The surface this binder covered lies near the C-terminal end of the target sequence, from a Paenibacillus RCK N-terminal domain-containing protein. It consists of a beta strand flanked by loops and short helices, with a mix of aromatic, aliphatic and basic side chains.

Target sequence: MGTNEYALVTFPNPLAVDFIRTLKYRDIPFALMVNNDRSRQEAIDRGIEHVILVDTTKRKNKAVPEISIGPVYIFEESLTLTCRYLQLCRTWTSKPVYVITQKRHPSAVYTKLGANYVIYTKGKDVSFILQKE

Starting minibinder, 65 residues: SFNVKEIVEELPYGPVIYDLSEEDLSLPKKVYEELKKHPKKKFKEVIFVHDGKIIKKLSKDKINQ

A model of the two together, with the target as the first chain:
């Protein structure tokens, strides 16, 4: 169980693309989470081995990933989608859930739904999140 | 740009990270000074990052010193 945990990264997002490049470089197992077929196909075309397609249109979702989920990195595209991902992912893992956003919504919006860390960024690279402990 | 009073008012009881551009490097000091005005504010930690490095961490213990 310990070595089979996968970092879960939402996709697409330009910061997520750079972030998964770092995950690959560091040999960190990861999966992409997408909410539509176009994004699923894009992830596959990029050679991503593990892609989880989820339905974010329903409030109740009993989807259970076939892989063990470790930390979750939600790269915000919209507030509504971010909130759906938070609600879904907090049932899958006890590991940290990160929201990375370029918007200015109050952090309580995310933390009330289970985010452990909220990162506000204007940058192009958030690999500092992966720096050791 | 960031509104310092809103940041402090809306801090959750959990860590928040600000990844700052060059133009926002004054933010950590401004947030620190604003937090000192609110000694009863419950929060966990505010972390400021610039150029891939942590440049400041603000926690309740440090504000009270």
């Amino acid at each position: 169980m310990g070595t089979n945990e996968y970092a879960l990264v939402t996709f697409p997002n330009p910061l997520a693309v750079d972030f998964i490049r770092t995950l690959k470089y560091r040999d960190i197992p990861f999966a992409l989470m997408v909410n539509n077929d176009r994004s699923r196909q894009e992830a596959i075309d990029r050679g991503i081995e593990h892609v989880i397609l989820v339905d974010t249109t329903k409030r109740k979702n009993k989807a259970v990933p076939e892989i063990s989920i470790g930390p979750v990195y939600i790269f915000e595209e919209s507030l509504t989608l971010t909130c759906r991902y938070l609600q879904l992912c907090r049932t899958w893992t006890s590991k940290p859930v990160y929201v990375i956003t370029q918007k200015r919504h109050p952090s309580a919006v995310y933390t009330k739904l289970g985010a452990n860390y909220v990162i506000y960024t204007k940058g192009k690279d958030v690999s500092f999140i992966l720096q050791k402990e | 740009s960031f509104n310092v009073k809103e940041i402090v008012e809306e801090l959750p009881y959990g860590p928040v990270i600000y990844d700052l551009s060059e133009e926002d490097l004054s933010l950590p000091k401004k947030v620190y000074e604003e937090l000192k005005k609110h000694p009863k504010k419950k929060f966990k930690e505010v972390i400021f990052v610039h150029d891939g490095k942590i440049i400041k961490k603000l926690s309740k213990d440090k504000i009270n010193q």

All structures and effects described here were predicted by a structural model, so they are plausible but have not been measured.

Target residues mentioned below are all numbered above 100, and lower numbers belong to the binder. At the start, the binder's first strand paired with the target's strand through backbone hydrogen bonds from Ile17 to Val118 and Tyr120, and from Asp19 to Tyr120. Ile17, Asp19 and Val49 gathered around target Phe128. Binder Phe2 lay against Arg104 and Lys122, and that lysine formed salt bridges with Glu23 and Asp24. Each variant was built on the best design so far, which I call the baseline, and compared with it.

Mutating proline 12 to tyrosine left predicted affinity about the same. The proline, in the loop before the binder's first strand, had rested on target Ser107, whereas the tyrosine found no lasting partner. Binder Glu10 gained hydrogen bonds to Ser107 and Tyr13 met Ala108, which may have offset the loss. The mutation was not kept.

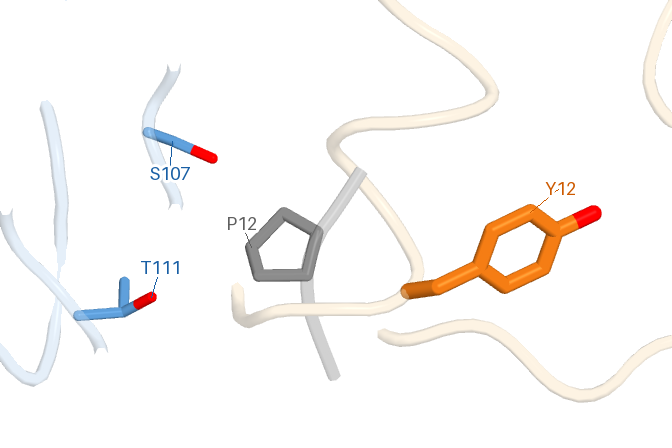
Proline 12 to tyrosine near target Ser107 and Thr111, with the old side chain in gray, the new one in orange and target residues in blue. Each close-up shows one of several predicted models, with close polar atoms joined by dashes; the discussion ignores those that don't recur across predictions.

Serine 1 to tryptophan together with isoleucine 17 to glutamine was computed to be strongly unfavorable. Ser1 had made a backbone hydrogen bond to target Arg104, and Ile17 had sat against Ile119 and Phe128. The variant could not be placed reliably on the target, so its contacts are unknown. A polar amide on that hydrophobic patch is a plausible cause, but the bulky tryptophan could also have contributed. Both were dropped.

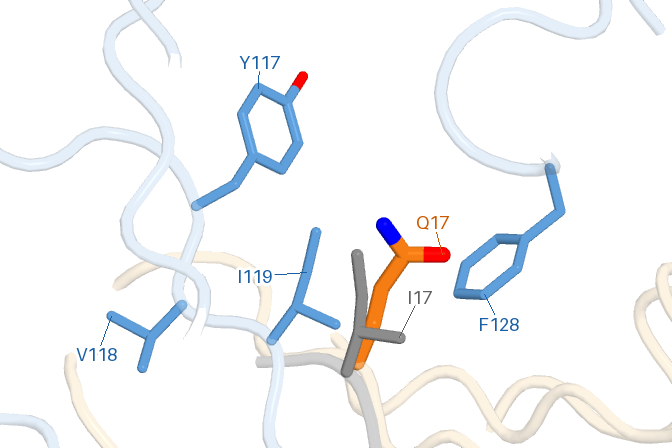
Isoleucine 17 to glutamine, with target Tyr117, Val118, Ile119 and Phe128.

Serine 1 to glycine came out neutral in the prediction. The N-terminal residue still bonded to target Arg104 through its backbone, an interaction that needs no side chain. The starting design remained the baseline.

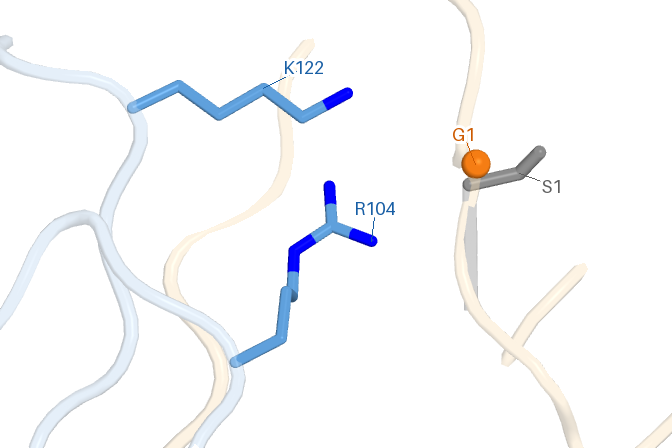
Serine 1 to glycine beside target Arg104 and Lys122.

With phenylalanine 2 to tyrosine, predicted affinity increased greatly. In the binder's N-terminal loop, both rings lay against target Arg104 and Lys122, so the contacts alone did not explain the gain. Aromatic rings generally suit long, positively charged side chains, and tyrosine's hydroxyl may have fitted these polar surroundings better. This variant became the baseline.

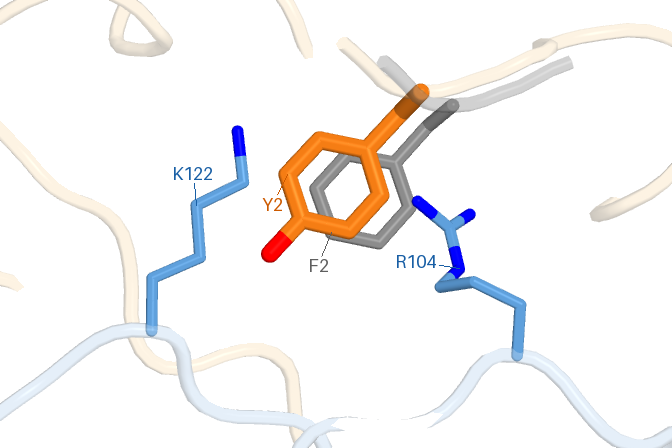
Phenylalanine 2 to tyrosine, with target Arg104 and Lys122.

Changing glutamate 10 to aspartate made no appreciable difference to predicted affinity. The shorter acid, in the binder's first helix, preserved the charge and the contact with target Pro106. It added a backbone hydrogen bond to Ser107 without evident benefit, and Glu10 stayed.

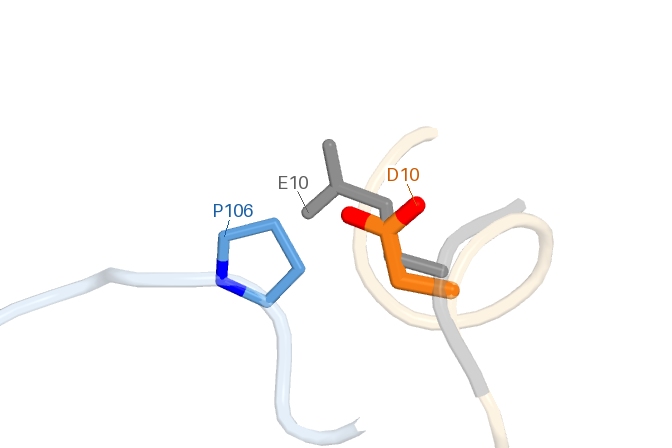
Glutamate 10 to aspartate next to target Pro106.

Tyrosine 2 to arginine plus valine 16 to leucine sharply decreased predicted affinity. Tyr2 had leaned on target Arg104 and Lys122, and Val16 on Tyr120, but the model gave no dependable arrangement for the new complex. Arginine may have been repelled by the basic pair, while leucine is larger than valine and less inclined to form a strand. Their effects could not be separated, and neither was retained.

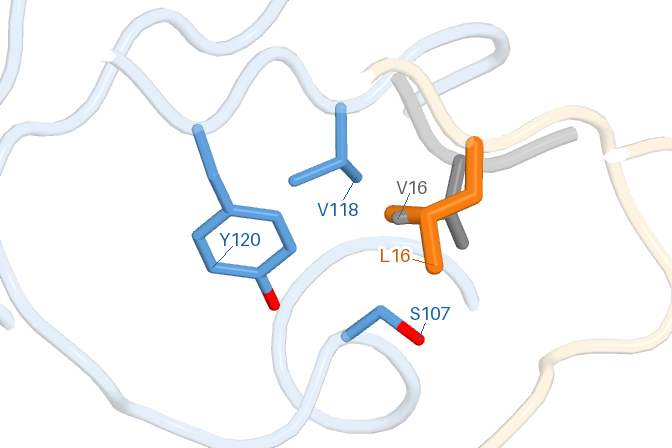
Valine 16 to leucine, with target Ser107, Val118 and Tyr120.

Combining isoleucine 7 to leucine with valine 16 to alanine was computed to be very unfavorable. In the first helix, Leu7 grazed target Pro106, where Ile7 had had no stable contact. Ala16 only brushed Val118 and Tyr120, in place of valine's firm contact with Tyr120. Binder Glu6 reached His105, but Pro12 left Ser107 and Ile17 left Phe128. Trimming the strand side chain may have loosened the interface, although the helix mutation could share the blame. The baseline held.

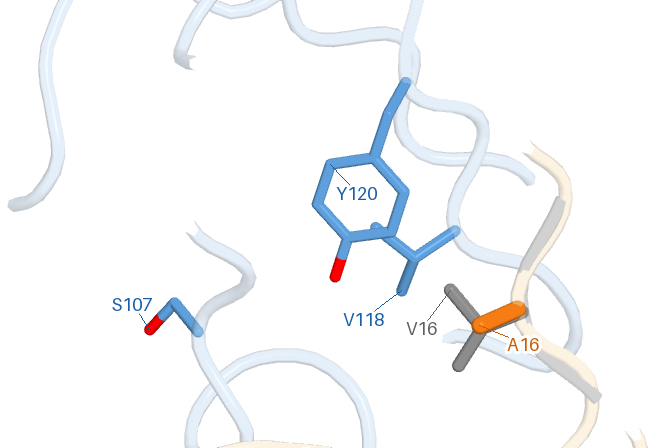
Valine 16 to alanine near target Ser107, Val118 and Tyr120.

When glutamate 10 to aspartate was paired with isoleucine 17 to valine, predicted affinity hardly moved. Asp10 again touched target Pro106 and added a backbone hydrogen bond to Ser107. Val17 maintained the strand pairing and the contacts with Ile119 and Phe128, suggesting that a smaller beta-branched hydrophobe could do the same job. The pair was not adopted.

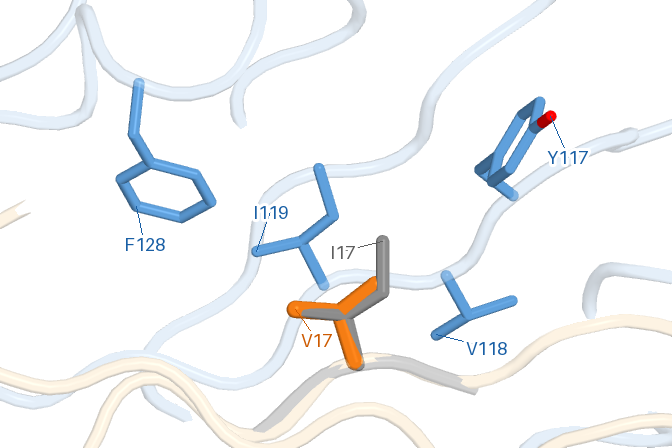
Isoleucine 17 to valine among target Tyr117, Val118, Ile119 and Phe128.

Leucine 11 to valine decreased predicted affinity. This loop residue lost its faint contact with target Ser107, and the neighboring Pro12 came away from Ser107 and Thr111. New hydrogen bonds from Tyr2 and Glu10 to the backbones of Tyr120 and Ser107, respectively, did not compensate, nor did a salt bridge from Glu6 to Arg104. Branching close to the backbone may have reshaped the loop. Leucine was retained.

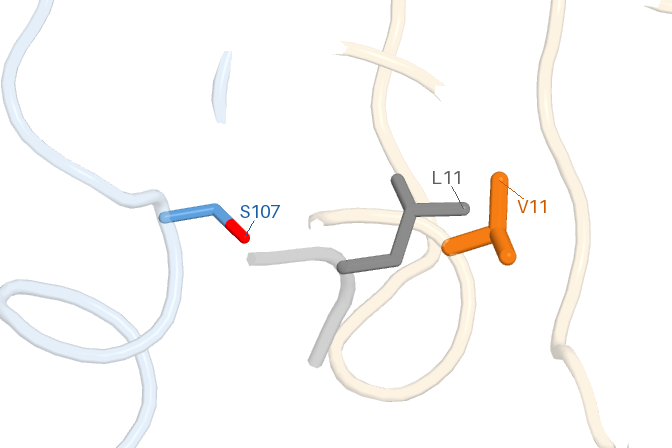
Leucine 11 to valine beside target Ser107.

The variant carrying tyrosine 2 to lysine and lysine 57 to arginine showed a large decrease in predicted affinity. Lys2 still lay against target Arg104 but contacted Tyr120 instead of Lys122. In the binder's third strand, the salt bridge from Lys57 to Glu133 gave way to a marginal contact. Either that loss or the exchange of a ring for a positive charge near basic residues could have been costly. Both mutations were discarded.

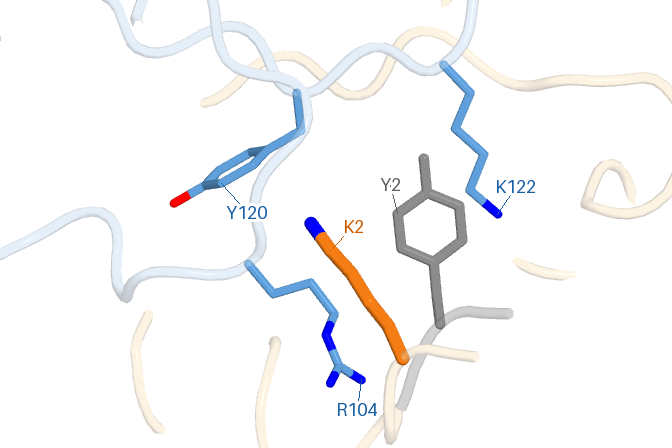
Tyrosine 2 to lysine, with target Arg104, Tyr120 and Lys122.

Leucine 11 to proline with valine 49 to leucine was computed to be highly unfavorable. Pro11 and Tyr13 settled against target Ala108, while Pro12 lost Ser107 and Thr111. Leu49, in the second strand, contacted Phe128 as valine had, but Ile17 no longer did. Proline may have redirected the loop, or the larger leucine may have crowded Ile17 off the ring. The baseline was unchanged.

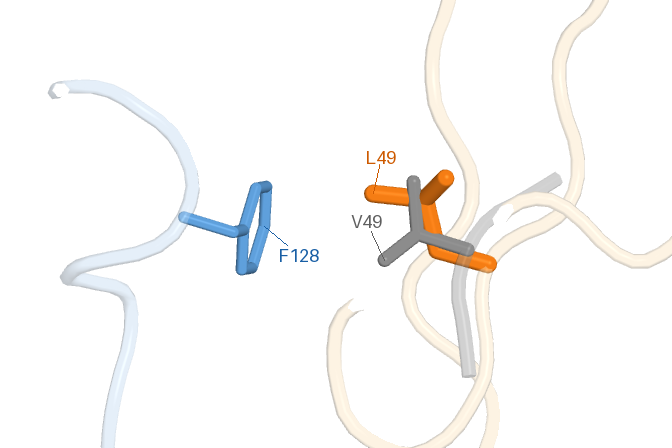
Valine 49 to leucine next to target Phe128.

Serine 1 to glycine, now made on the Tyr2 baseline, decreased predicted affinity steeply. Serine had only skimmed target Arg104 and Lys122, and glycine made a backbone hydrogen bond to Arg104, so the contacts did not account for the drop. Since the same mutation had been neutral beside Phe2, its effect apparently depended on the neighboring residue. Ser1 stayed.

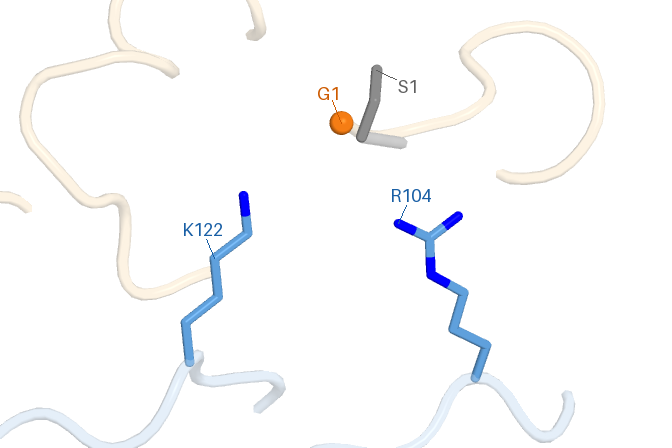
Serine 1 to glycine, with target Arg104 and Lys122.

Tyrosine 18 to phenylalanine together with aspartate 19 to asparagine was computed to be favorable. Both sit in the pairing strand, where Phe18 kept the contact with target Tyr120. Asn19 preserved aspartate's backbone pairing with Tyr120, its hydrogen bond to Thr121 and its packing against Thr121 and Phe128, and it added a hydrogen bond to the backbone of Asp125. An amide can donate a hydrogen bond where a carboxylate cannot, and it brings no negative charge toward Asp125. That may explain the gain, but neither mutation was tested alone. Both entered the baseline.

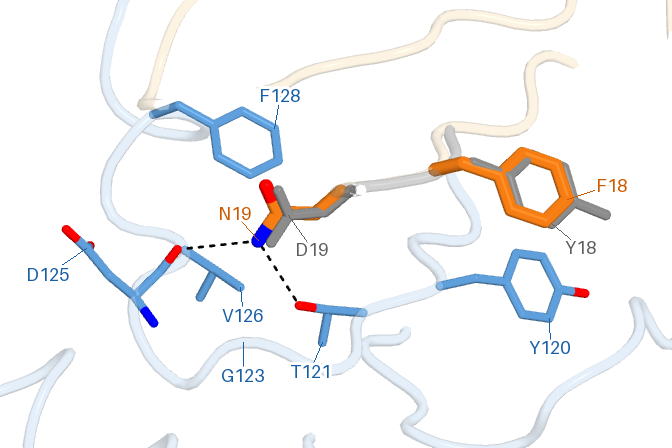
Tyrosine 18 to phenylalanine and aspartate 19 to asparagine, with target Tyr120, Thr121, Gly123, Asp125, Val126 and Phe128.

After glycine 14 to lysine and asparagine 64 to leucine, predicted affinity was essentially level. The lysine made fuller contact with target Thr111 than glycine had, but Pro12 in the same loop lost Ala108, perhaps an even trade. Position 64, in the third helix, had no persistent target contact with either side chain. Neither mutation was carried forward.

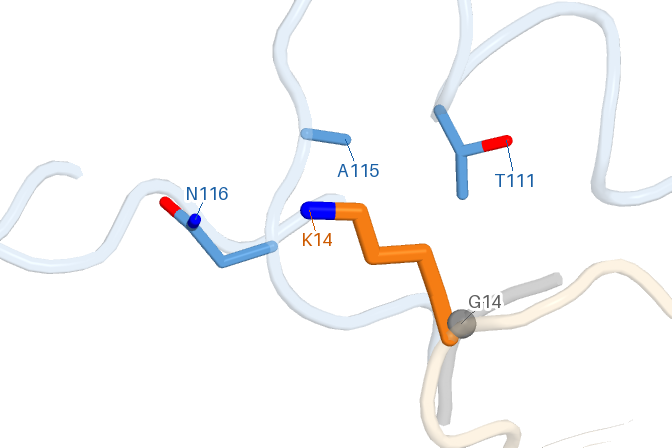
Glycine 14 to lysine near target Thr111, Ala115 and Asn116.

Glutamate 10 to aspartate on this baseline was computed to be neutral. Glu10 had only light contacts with target His105 through Ala108, and Asp10 just reached Ser107 and Ala108. Shortening such a peripheral side chain probably cost little, and glutamate remained.

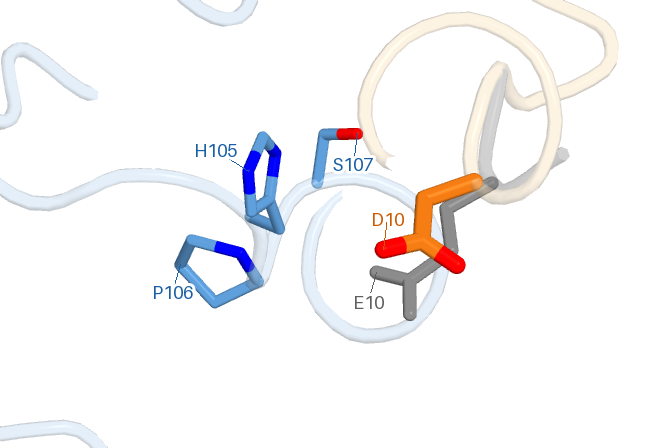
Glutamate 10 to aspartate, with target His105, Pro106 and Ser107.

Isoleucine 17 to valine on its own left predicted affinity much as it was. Valine again held the backbone bonds to target Val118 and Tyr120 and reached Ile119 and Phe128, so isoleucine's extra carbon appeared dispensable. The baseline kept Ile17.

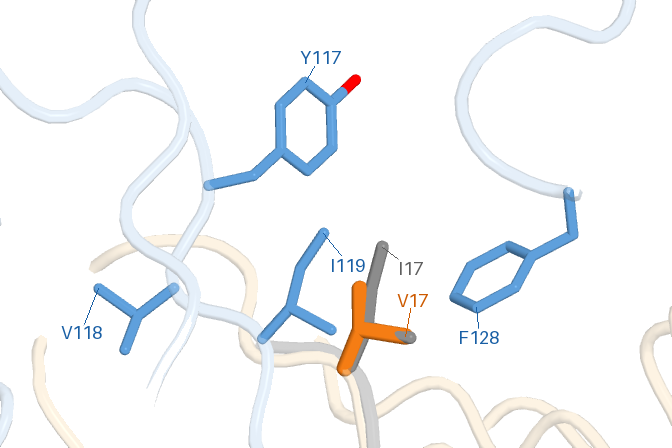
Isoleucine 17 to valine, with target Tyr117, Val118, Ile119 and Phe128.

The best design overall carried phenylalanine 2 to tyrosine, tyrosine 18 to phenylalanine and aspartate 19 to asparagine. Its predicted affinity was far higher than that of the start, and its interface was modelled with confidence.

Final sequence: SYNVKEIVEELPYGPVIFNLSEEDLSLPKKVYEELKKHPKKKFKEVIFVHDGKIIKKLSKDKINQ

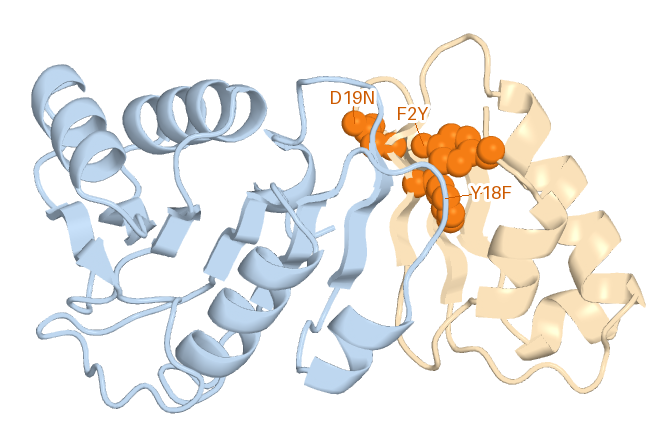
The whole final complex, with the target in pale blue, the binder in pale orange and side chains that differ from the start as orange spheres.

For this target, the predictions favored a binder strand, positions 16 to 19, paired with the backbone of target Val118 and Tyr120. The preferred strand had valine at 16 and an aromatic ring at 18 against Tyr120, with isoleucine or valine at 17 against Ile119 and Phe128. Asparagine at 19, favored in combination with Phe18, hydrogen bonded to Thr121 and the Asp125 backbone. Outside the strand, the clearest preference was tyrosine at 2 against Arg104 and Lys122, with serine kept before it. Binder Pro12 on Ala108, Pro15 on Tyr117, Val49 on Phe128 and the salt bridge from Asp24 to Lys122 completed the interface, while position 10 accepted either acid.

The predictions disfavored valine at 11 and glycine ahead of Tyr2. They also went against variants with a positive charge at 2, proline at 11, alanine or leucine at 16, glutamine at 17 or leucine at 49, although each of those was seen only alongside a second mutation.